# A minibinder against a marine dockerin domain-containing protein

The starting design is a 73-residue minibinder with three helices. Its third helix lies across the strands and loops of the target, a dockerin domain-containing protein from a marine metagenome, while the other two touch the edges of the site.

Target sequence, possibly a single domain: MRYLISITLILSSLFSQNEIEGRWHLVGYEDNVMYQFEDNYRYSIYSTDGNFGGLEDAGNSPNPYSIEENIITIDLFFGIIVSYQMNYRCEGQVVEFNIIEDGTTQEVLFREGYNYINNNCEEYGDLNDDGNINIFDVDMLVSYILDNSLYENGDFNQDGTLNVFDVIMLIDMIIN

Starting binder: MELKEKFKEHFEENEEEIIEESKDKDPDEIEELFFDYALDFVRKYIDDEEEIEKEAKYFQDILFDYVLYNLNQ

Modelled complex:
């Protein structure tokens, strides 16, 4: 019994470390700021050309952070400690840090190497998974709507429903 | 006095100017502004170029966090 409890605690730690850990671009500063979360520290790595180094390029005193459920608390500066509600999107490739009091989004981060453009998840709009966003994707989306089926890559406003609004947005992506 | 406390005093004396200078700047200009500001501060106290860069990045991060926190309020 003690060995099972110990193994469970070790395995849980290994699995839980991946959600915020790793390297993230900051929306608005994609070529300038990389946040790397590692071992309860947030490291900041700066650039002017979009090429980011590793932790050796970060400053001397990274910011301690802690997570309780979906709340991240970060020790920023001069005794200022902030807490945000984390909201993961795009299958964990995007995270929003939202102000707890009113839900306003303070920061949006996306994984290094993930294509996050105009607040759209990478796979949205390519419903037939052929690498293109075209009229065949519109046909598939209409089919899902008619079947009263949900397909997350066609639910552009992420309200849990596929409807004509999603079709309009997909057509806009094709034309523009 | 620790370098961190000296920077806090320096920042508090210049806070309004730093915030005003950061307005209407694009991300590249912000990165350069804060790094250059931090470098000018650190060079007053540290001579080793590698140590200067590491300390300047720390103070750059403080400036960036402060401005993001206050501009988004």
């Amino acid at each position: 019994m003690r060995y099972l409890i110990s193994i469970t605690l070790i395995l849980s730690s290994l699995f839980s470390q991946n959600e915020i850990e790793g390297r993230w671009h900051l929306v608005g500063y994609e070529d300038n700021v990389m946040y790397q979360f590692e071992d309860n520290y947030r490291y900041s790595i700066y650039s002017t050309d979009g090429n980011f180094g590793g932790l050796e390029d970060a400053g001397n005193s990274p910011n301690p952070y802690s997570i309780e459920e979906n709340i991240i608390t970060i020790d920023l500066f001069f005794g200022i400690i902030v807490s945000y509600q984390m909201n993961y999107r795009c299958e964990g490739q995007v995270v929003e840090f939202n102000i707890i009091e009113d839900g306003t989004t303070q920061e949006v981060l996306f994984r290094e190497g993930y294509n996050y453009i105009n607040n759209n998840c990478e796979e949205y709009g390519d419903l037939n998974d052929d690498g293109n966003i075209n009229i065949f994707d519109v046909d598939m989306l209409v089919s899902y709507i008619l079947d009263n089926s949900l397909y997350e890559n066609g639910d552009f406003n992420q309200d849990g429903t596929l409807n004509v609004f999603d079709v309009i947005m997909l057509i806009d992506m094709i034309i523009n | 006095m620790e370098l961190k406390e000296k920077f806090k005093e320096h920042f508090e004396e210049n806070e309004e100017e730093i915030i005003e200078e950061s307005k209407d700047k694009d991300p590249d200009e912000i990165e350069e502004l804060f790094f250059d500001y931090a470098l000018d501060f650190v060079r007053k106290y540290i001579d080793d170029e590698e140590e200067i860069e590491k300390e300047a990045k720390y103070f750059q991060d403080i400036l960036f966090d402060y401005v993001l926190y206050n501009l988004n309020q």

All structures and outcomes here are computed predictions, and none has been confirmed by experiment.

On helix 3, the binder's F64 rests against target L26, Y29 and V33, its I62 and Y66 meet target F77, and its D65 forms a salt bridge with target R42. Each trial makes one swap in the baseline, the best design so far.

## The tail and the rim

The first trial is N72→T, near the binder's C-terminus. N72 lies against target Q106 and hydrogen-bonds to its backbone. The result is a large predicted loss, with no reliable placement of the binder. Branched threonine may fit this loop poorly, but without a pose the cause stays uncertain.

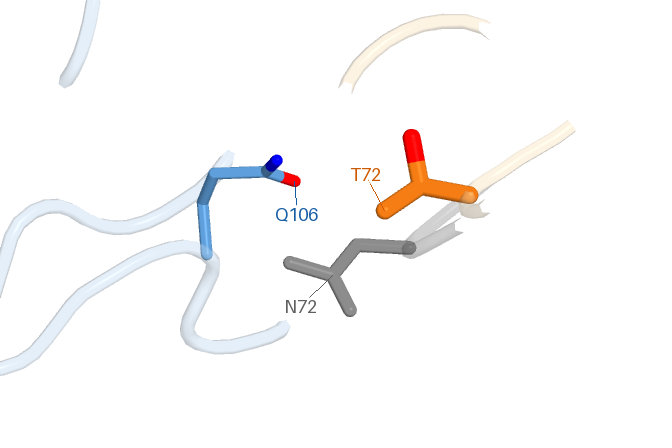
N72→T overlaid on the baseline pose near target Q106, with the old side chain gray, the new one orange and target residues blue. These views use one predicted model apiece and draw its polar contacts as dashes; only those that persist from model to model count as bonds in the text.

On helix 2, D28→A removes a carboxylate that hydrogen-bonds to target N32. The prediction is essentially unchanged. Alanine only grazes N32, which suggests that the bond contributes little.

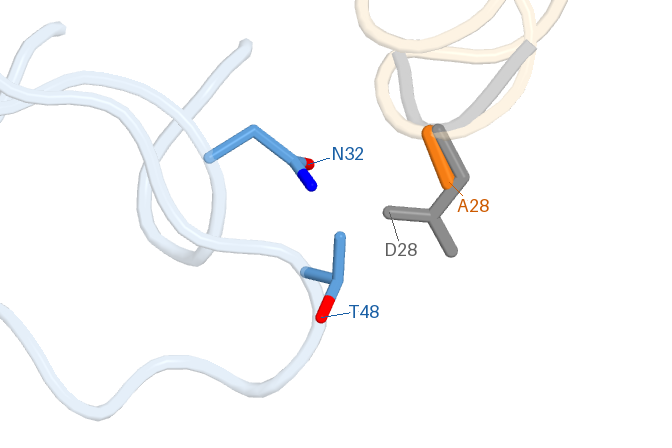
D28→A with target N32 and T48.

D28→S offers the same partner, target N32, a hydroxyl instead. Again there is neither a predicted gain nor a loss. Serine keeps a hydrogen bond to N32 yet fares like alanine, and the baseline retains D28.

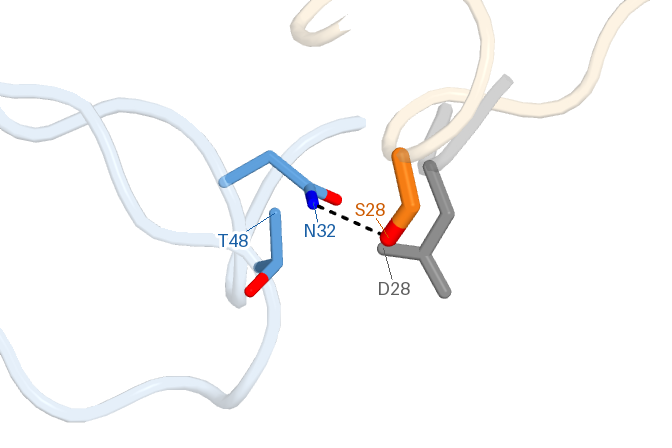
D28→S beside target N32 and T48.

## Helices 2 and 3 across the target's face

E55→Q neutralizes a helix 3 residue that hydrogen-bonds to target N60. A large predicted loss follows. Q55 has no lasting contact, and the binder's K54 and K57 lose their bonds to the backbone of target E56, D57 and A58. New contacts, including one from K54 to the backbone of target N60, do not compensate. The carboxylate probably holds this end of the helix in register.

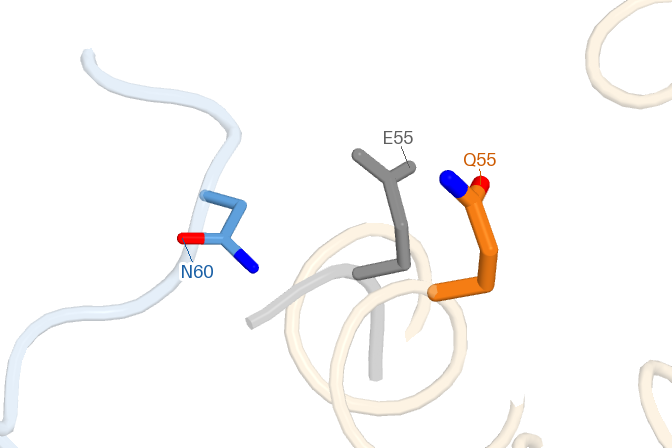
E55→Q near target N60.

P27→V replaces the helix 2 proline that nestles against target Y29 and N32. The predicted loss is large, and the complex has no dependable arrangement. Proline's compact ring may both fit this spot and shape the start of the helix.

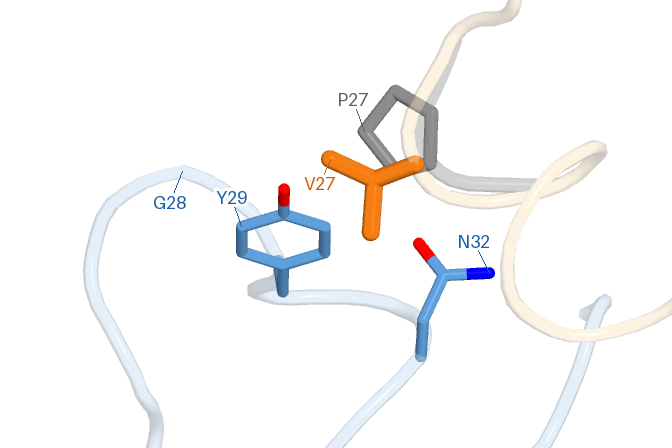
P27→V overlaid on the baseline pose, with target G28, Y29 and N32.

P27→H presents a larger, polar ring to target Y29 and N32. This too brings a large predicted loss and an uncertain pose. With two unlike replacements faring badly, proline's particular shape seems important.

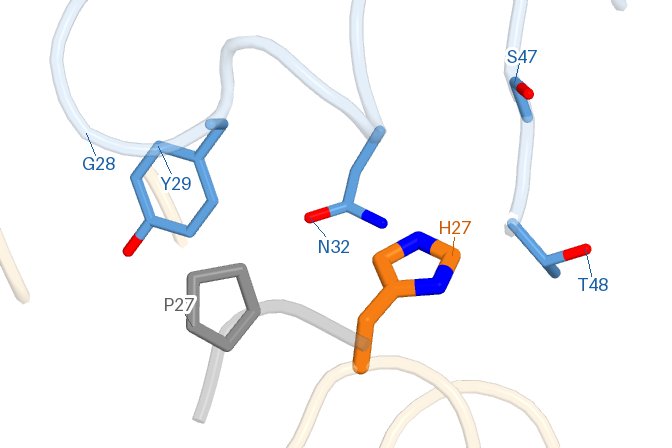
P27→H among target G28, Y29, N32, S47 and T48.

Midway along helix 3, D61→L exchanges an aspartate that touches and hydrogen-bonds to target Y46 for a hydrophobic side chain of similar size. The trial ends in a large predicted loss. No convincing pose emerges, perhaps because leucine cannot satisfy the polar groups around it.

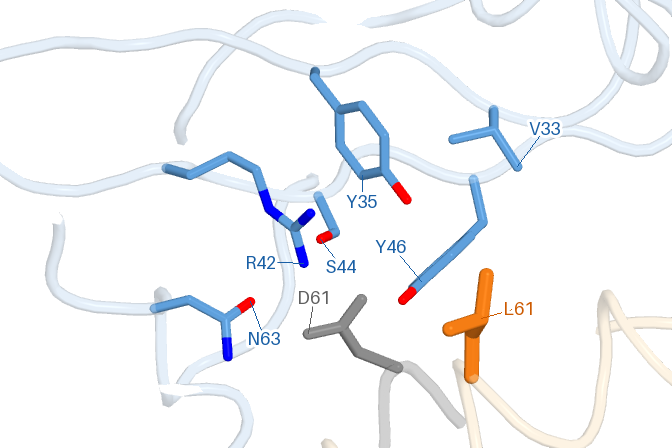
D61→L with target R42, S44, Y46 and N63.

L68→F enlarges a residue that leans on target Y29 and bonds through its backbone to target Q106. The outcome is a predicted loss. F68 keeps both contacts and reaches target L26 and E107, while the binder's N72 loses its bond to Q106. More packing is apparently not enough, possibly because the nonpolar ring offers nothing to the charge on E107.

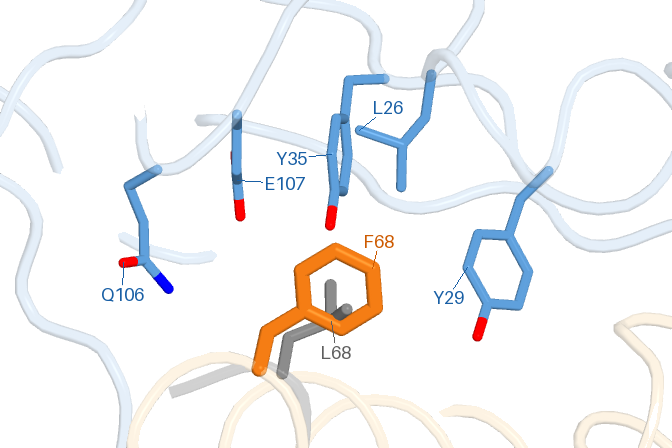
L68→F with target L26, Y29, Q106 and E107.

E55→G deletes the side chain that bonds to target N60, at a large predicted loss. As with glutamine, position 55 loses contact and the binder's K54 and K57 release the target's backbone. Glycine may also weaken the helix, but the shared pattern points to the missing carboxylate.

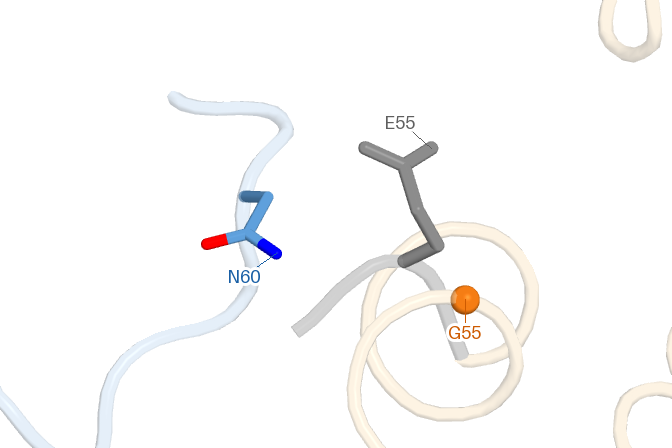
E55→G near target N60.

E31→K reverses the charge of a helix 2 residue lying against target Y46. The swap gives a large predicted loss and leaves the binder's position unresolved. The target is acidic overall, so simple charge attraction does not explain this; local fit or the binder's own charge pairing may matter more.

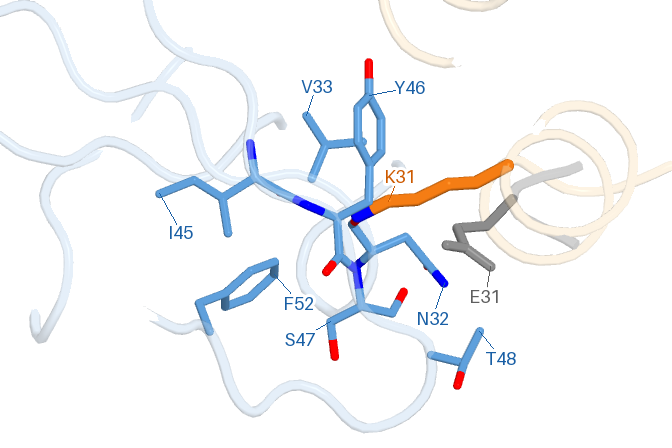
E31→K overlaid on the baseline pose, with target Y46, S47 and T48.

D28→G strips away the side chain that bonds to target N32. The prediction stays about level. G28 scarcely reaches N32, and the binder's K54 picks up target G59. Position 28 appears tolerant of small residues, and the starting design remains the baseline.

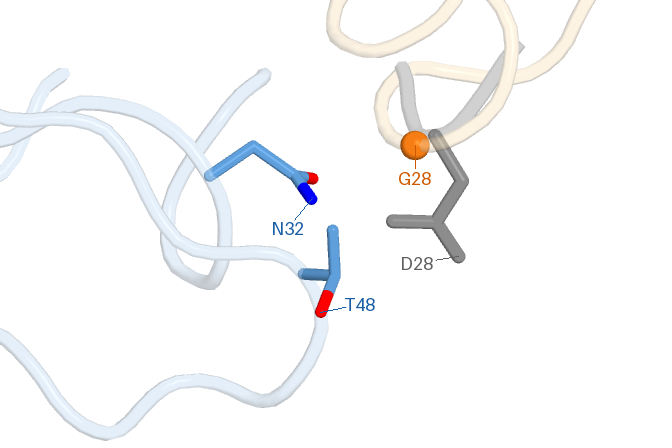
D28→G beside target N32 and T48.

## Around the target's aromatic residues

F11→G removes a helix 1 ring that joins the binder's F7 and K8 against target F78. Here the predicted loss is large, with no trustworthy pose. Losing the ring and gaining a flexible backbone could disturb the binder's own fold as much as the contact.

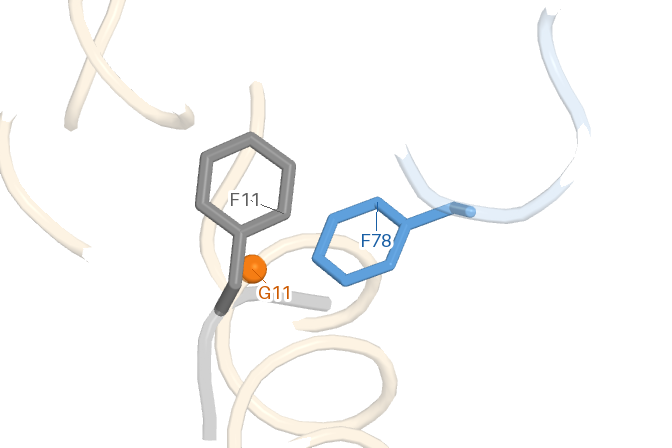
F11→G next to target F78.

L68→H puts a polar ring in place of the leucine that touches target Y29 and the nearby Q106. This is a predicted gain, and it becomes the baseline. H68 leaves Y29 to lie against target E107 and hydrogen-bond to it, a bond phenylalanine's ring cannot make and the likely source of the difference. The binder's N72 again loses its bond to Q106, so that bond alone is unlikely to explain the N72→T result.

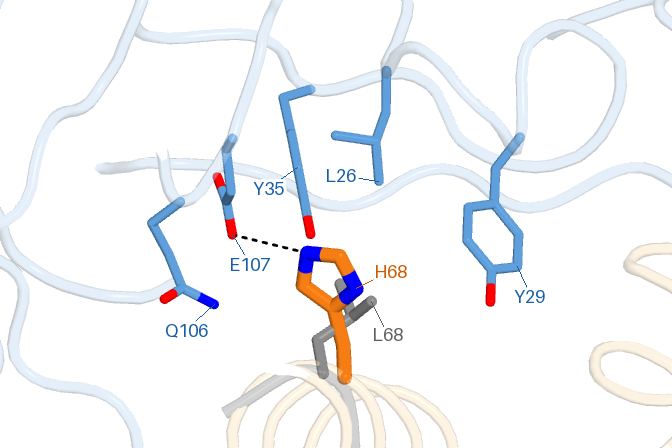
L68→H with target L26, Y29, Q106 and E107.

## The middle of helix 3

In the baseline carrying H68, D61 forms a salt bridge with target R42 and hydrogen-bonds to target S44 and Y46. D61→E lengthens it by one carbon, and a predicted loss results. E61 keeps the salt bridge and the S44 bond but loses the bond to Y46. The longer carboxylate probably fits this polar cluster less neatly.

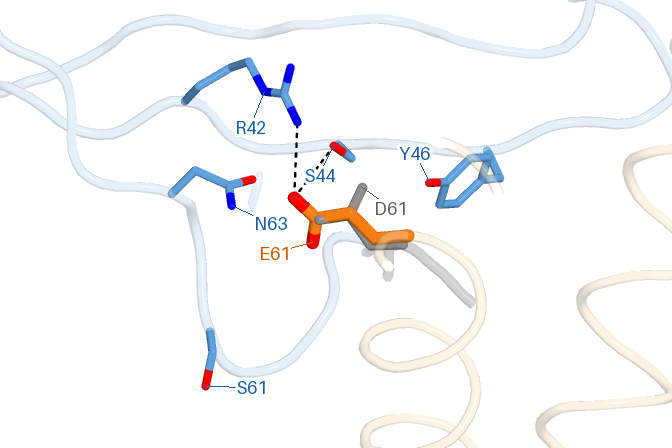
D61→E with target R42, S44 and Y46.

D61→Q gives that same position, between target R42, S44 and Y46, glutamate's length without its charge. The swap yields a predicted gain and joins H68 in the baseline. Q61 gives up the salt bridge, rests on target S44, and hydrogen-bonds to target N63 and the backbone of target S61. The binder's Y69 now bonds to target R42, and H68 shifts its packing from target E107 to L26. Unlike leucine or the acids, an amide can both donate and accept hydrogen bonds, which plausibly opens up these new partners.

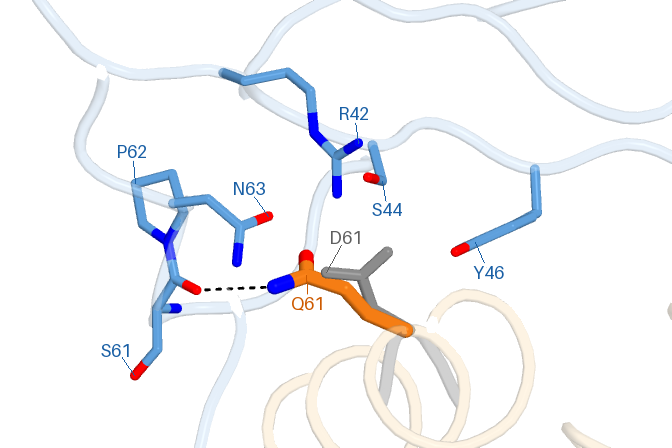
D61→Q with target R42, S44, S61 and N63.

## Helix 1

K4→F replaces a lysine that hydrogen-bonds to target S61 in this baseline. The trial comes out as a predicted loss. F4 settles on target F78, and the binder's F7 and F11 regain contact there, but its D65 and Y66 leave target F77 and H68 leaves target L26. The added helix 1 packing seems to come at the expense of helix 3.

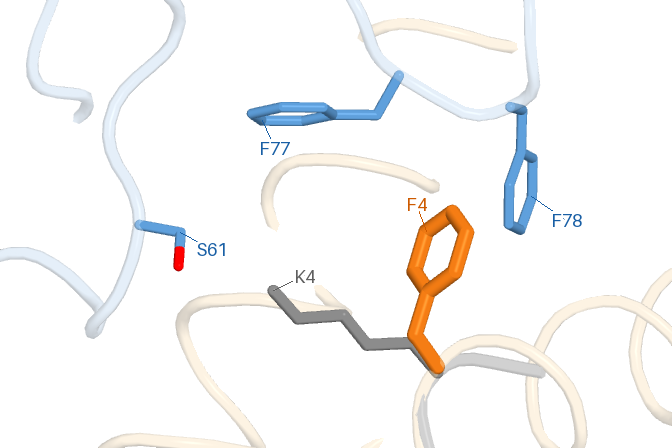
K4→F with target S61, F77 and F78.

S22→Y adds a large ring at a position with no persistent target contact. It produces a predicted loss. Y22 does not engage the target either, yet contacts shift elsewhere: the binder's Y69, for instance, loses its bond to target R42 and touches target V82. The contacts do not reveal how this distant swap acts.

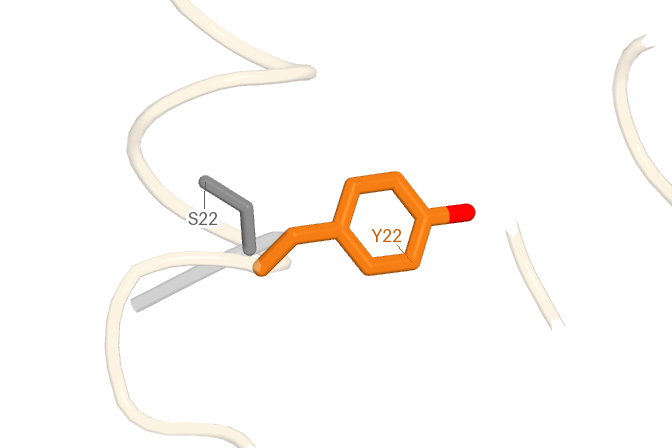
S22→Y, with no target residue close enough to draw.

## What this target wants from a binder

The best design carries L68→H + D61→Q, a large predicted gain over the start, and its interface is modelled with confidence.

Final binder: MELKEKFKEHFEENEEEIIEESKDKDPDEIEELFFDYALDFVRKYIDDEEEIEKEAKYFQQILFDYVHYNLNQ

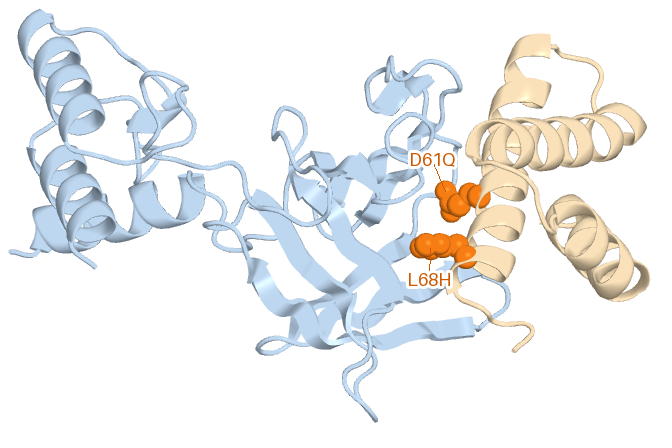
The final complex, with the target pale blue, the binder pale orange and the side chains that differ from the start as orange spheres.

The predictions favor a binder anchored by helix 3. Its nonpolar contacts come from F64 on target L26, Y29 and V33, and from I62, Y66 and L71 around target F77, while D65 pairs with target R42. These positions go unswapped, so their roles rest on the modelled structure alone.

Between and beside those patches, the predictions favor well-placed polar groups: a neutral amide at binder position 61 for target S61 and N63, and histidine at 68 for target E107, with Y69 bonding to target R42 and E107. They also favor keeping the binder's E55 opposite target N60, along with K4, F11, P27, E31 and N72. Binder position 28 accepts aspartate, alanine, serine or glycine about equally.

The swaps to avoid, by these predictions, are those that remove the charge at binder position 55, reverse it at 31, or put leucine or glutamate at 61. Extra aromatic bulk is disfavored too, whether as phenylalanine at 4 or 68 or as tyrosine at 22, even where it adds contacts.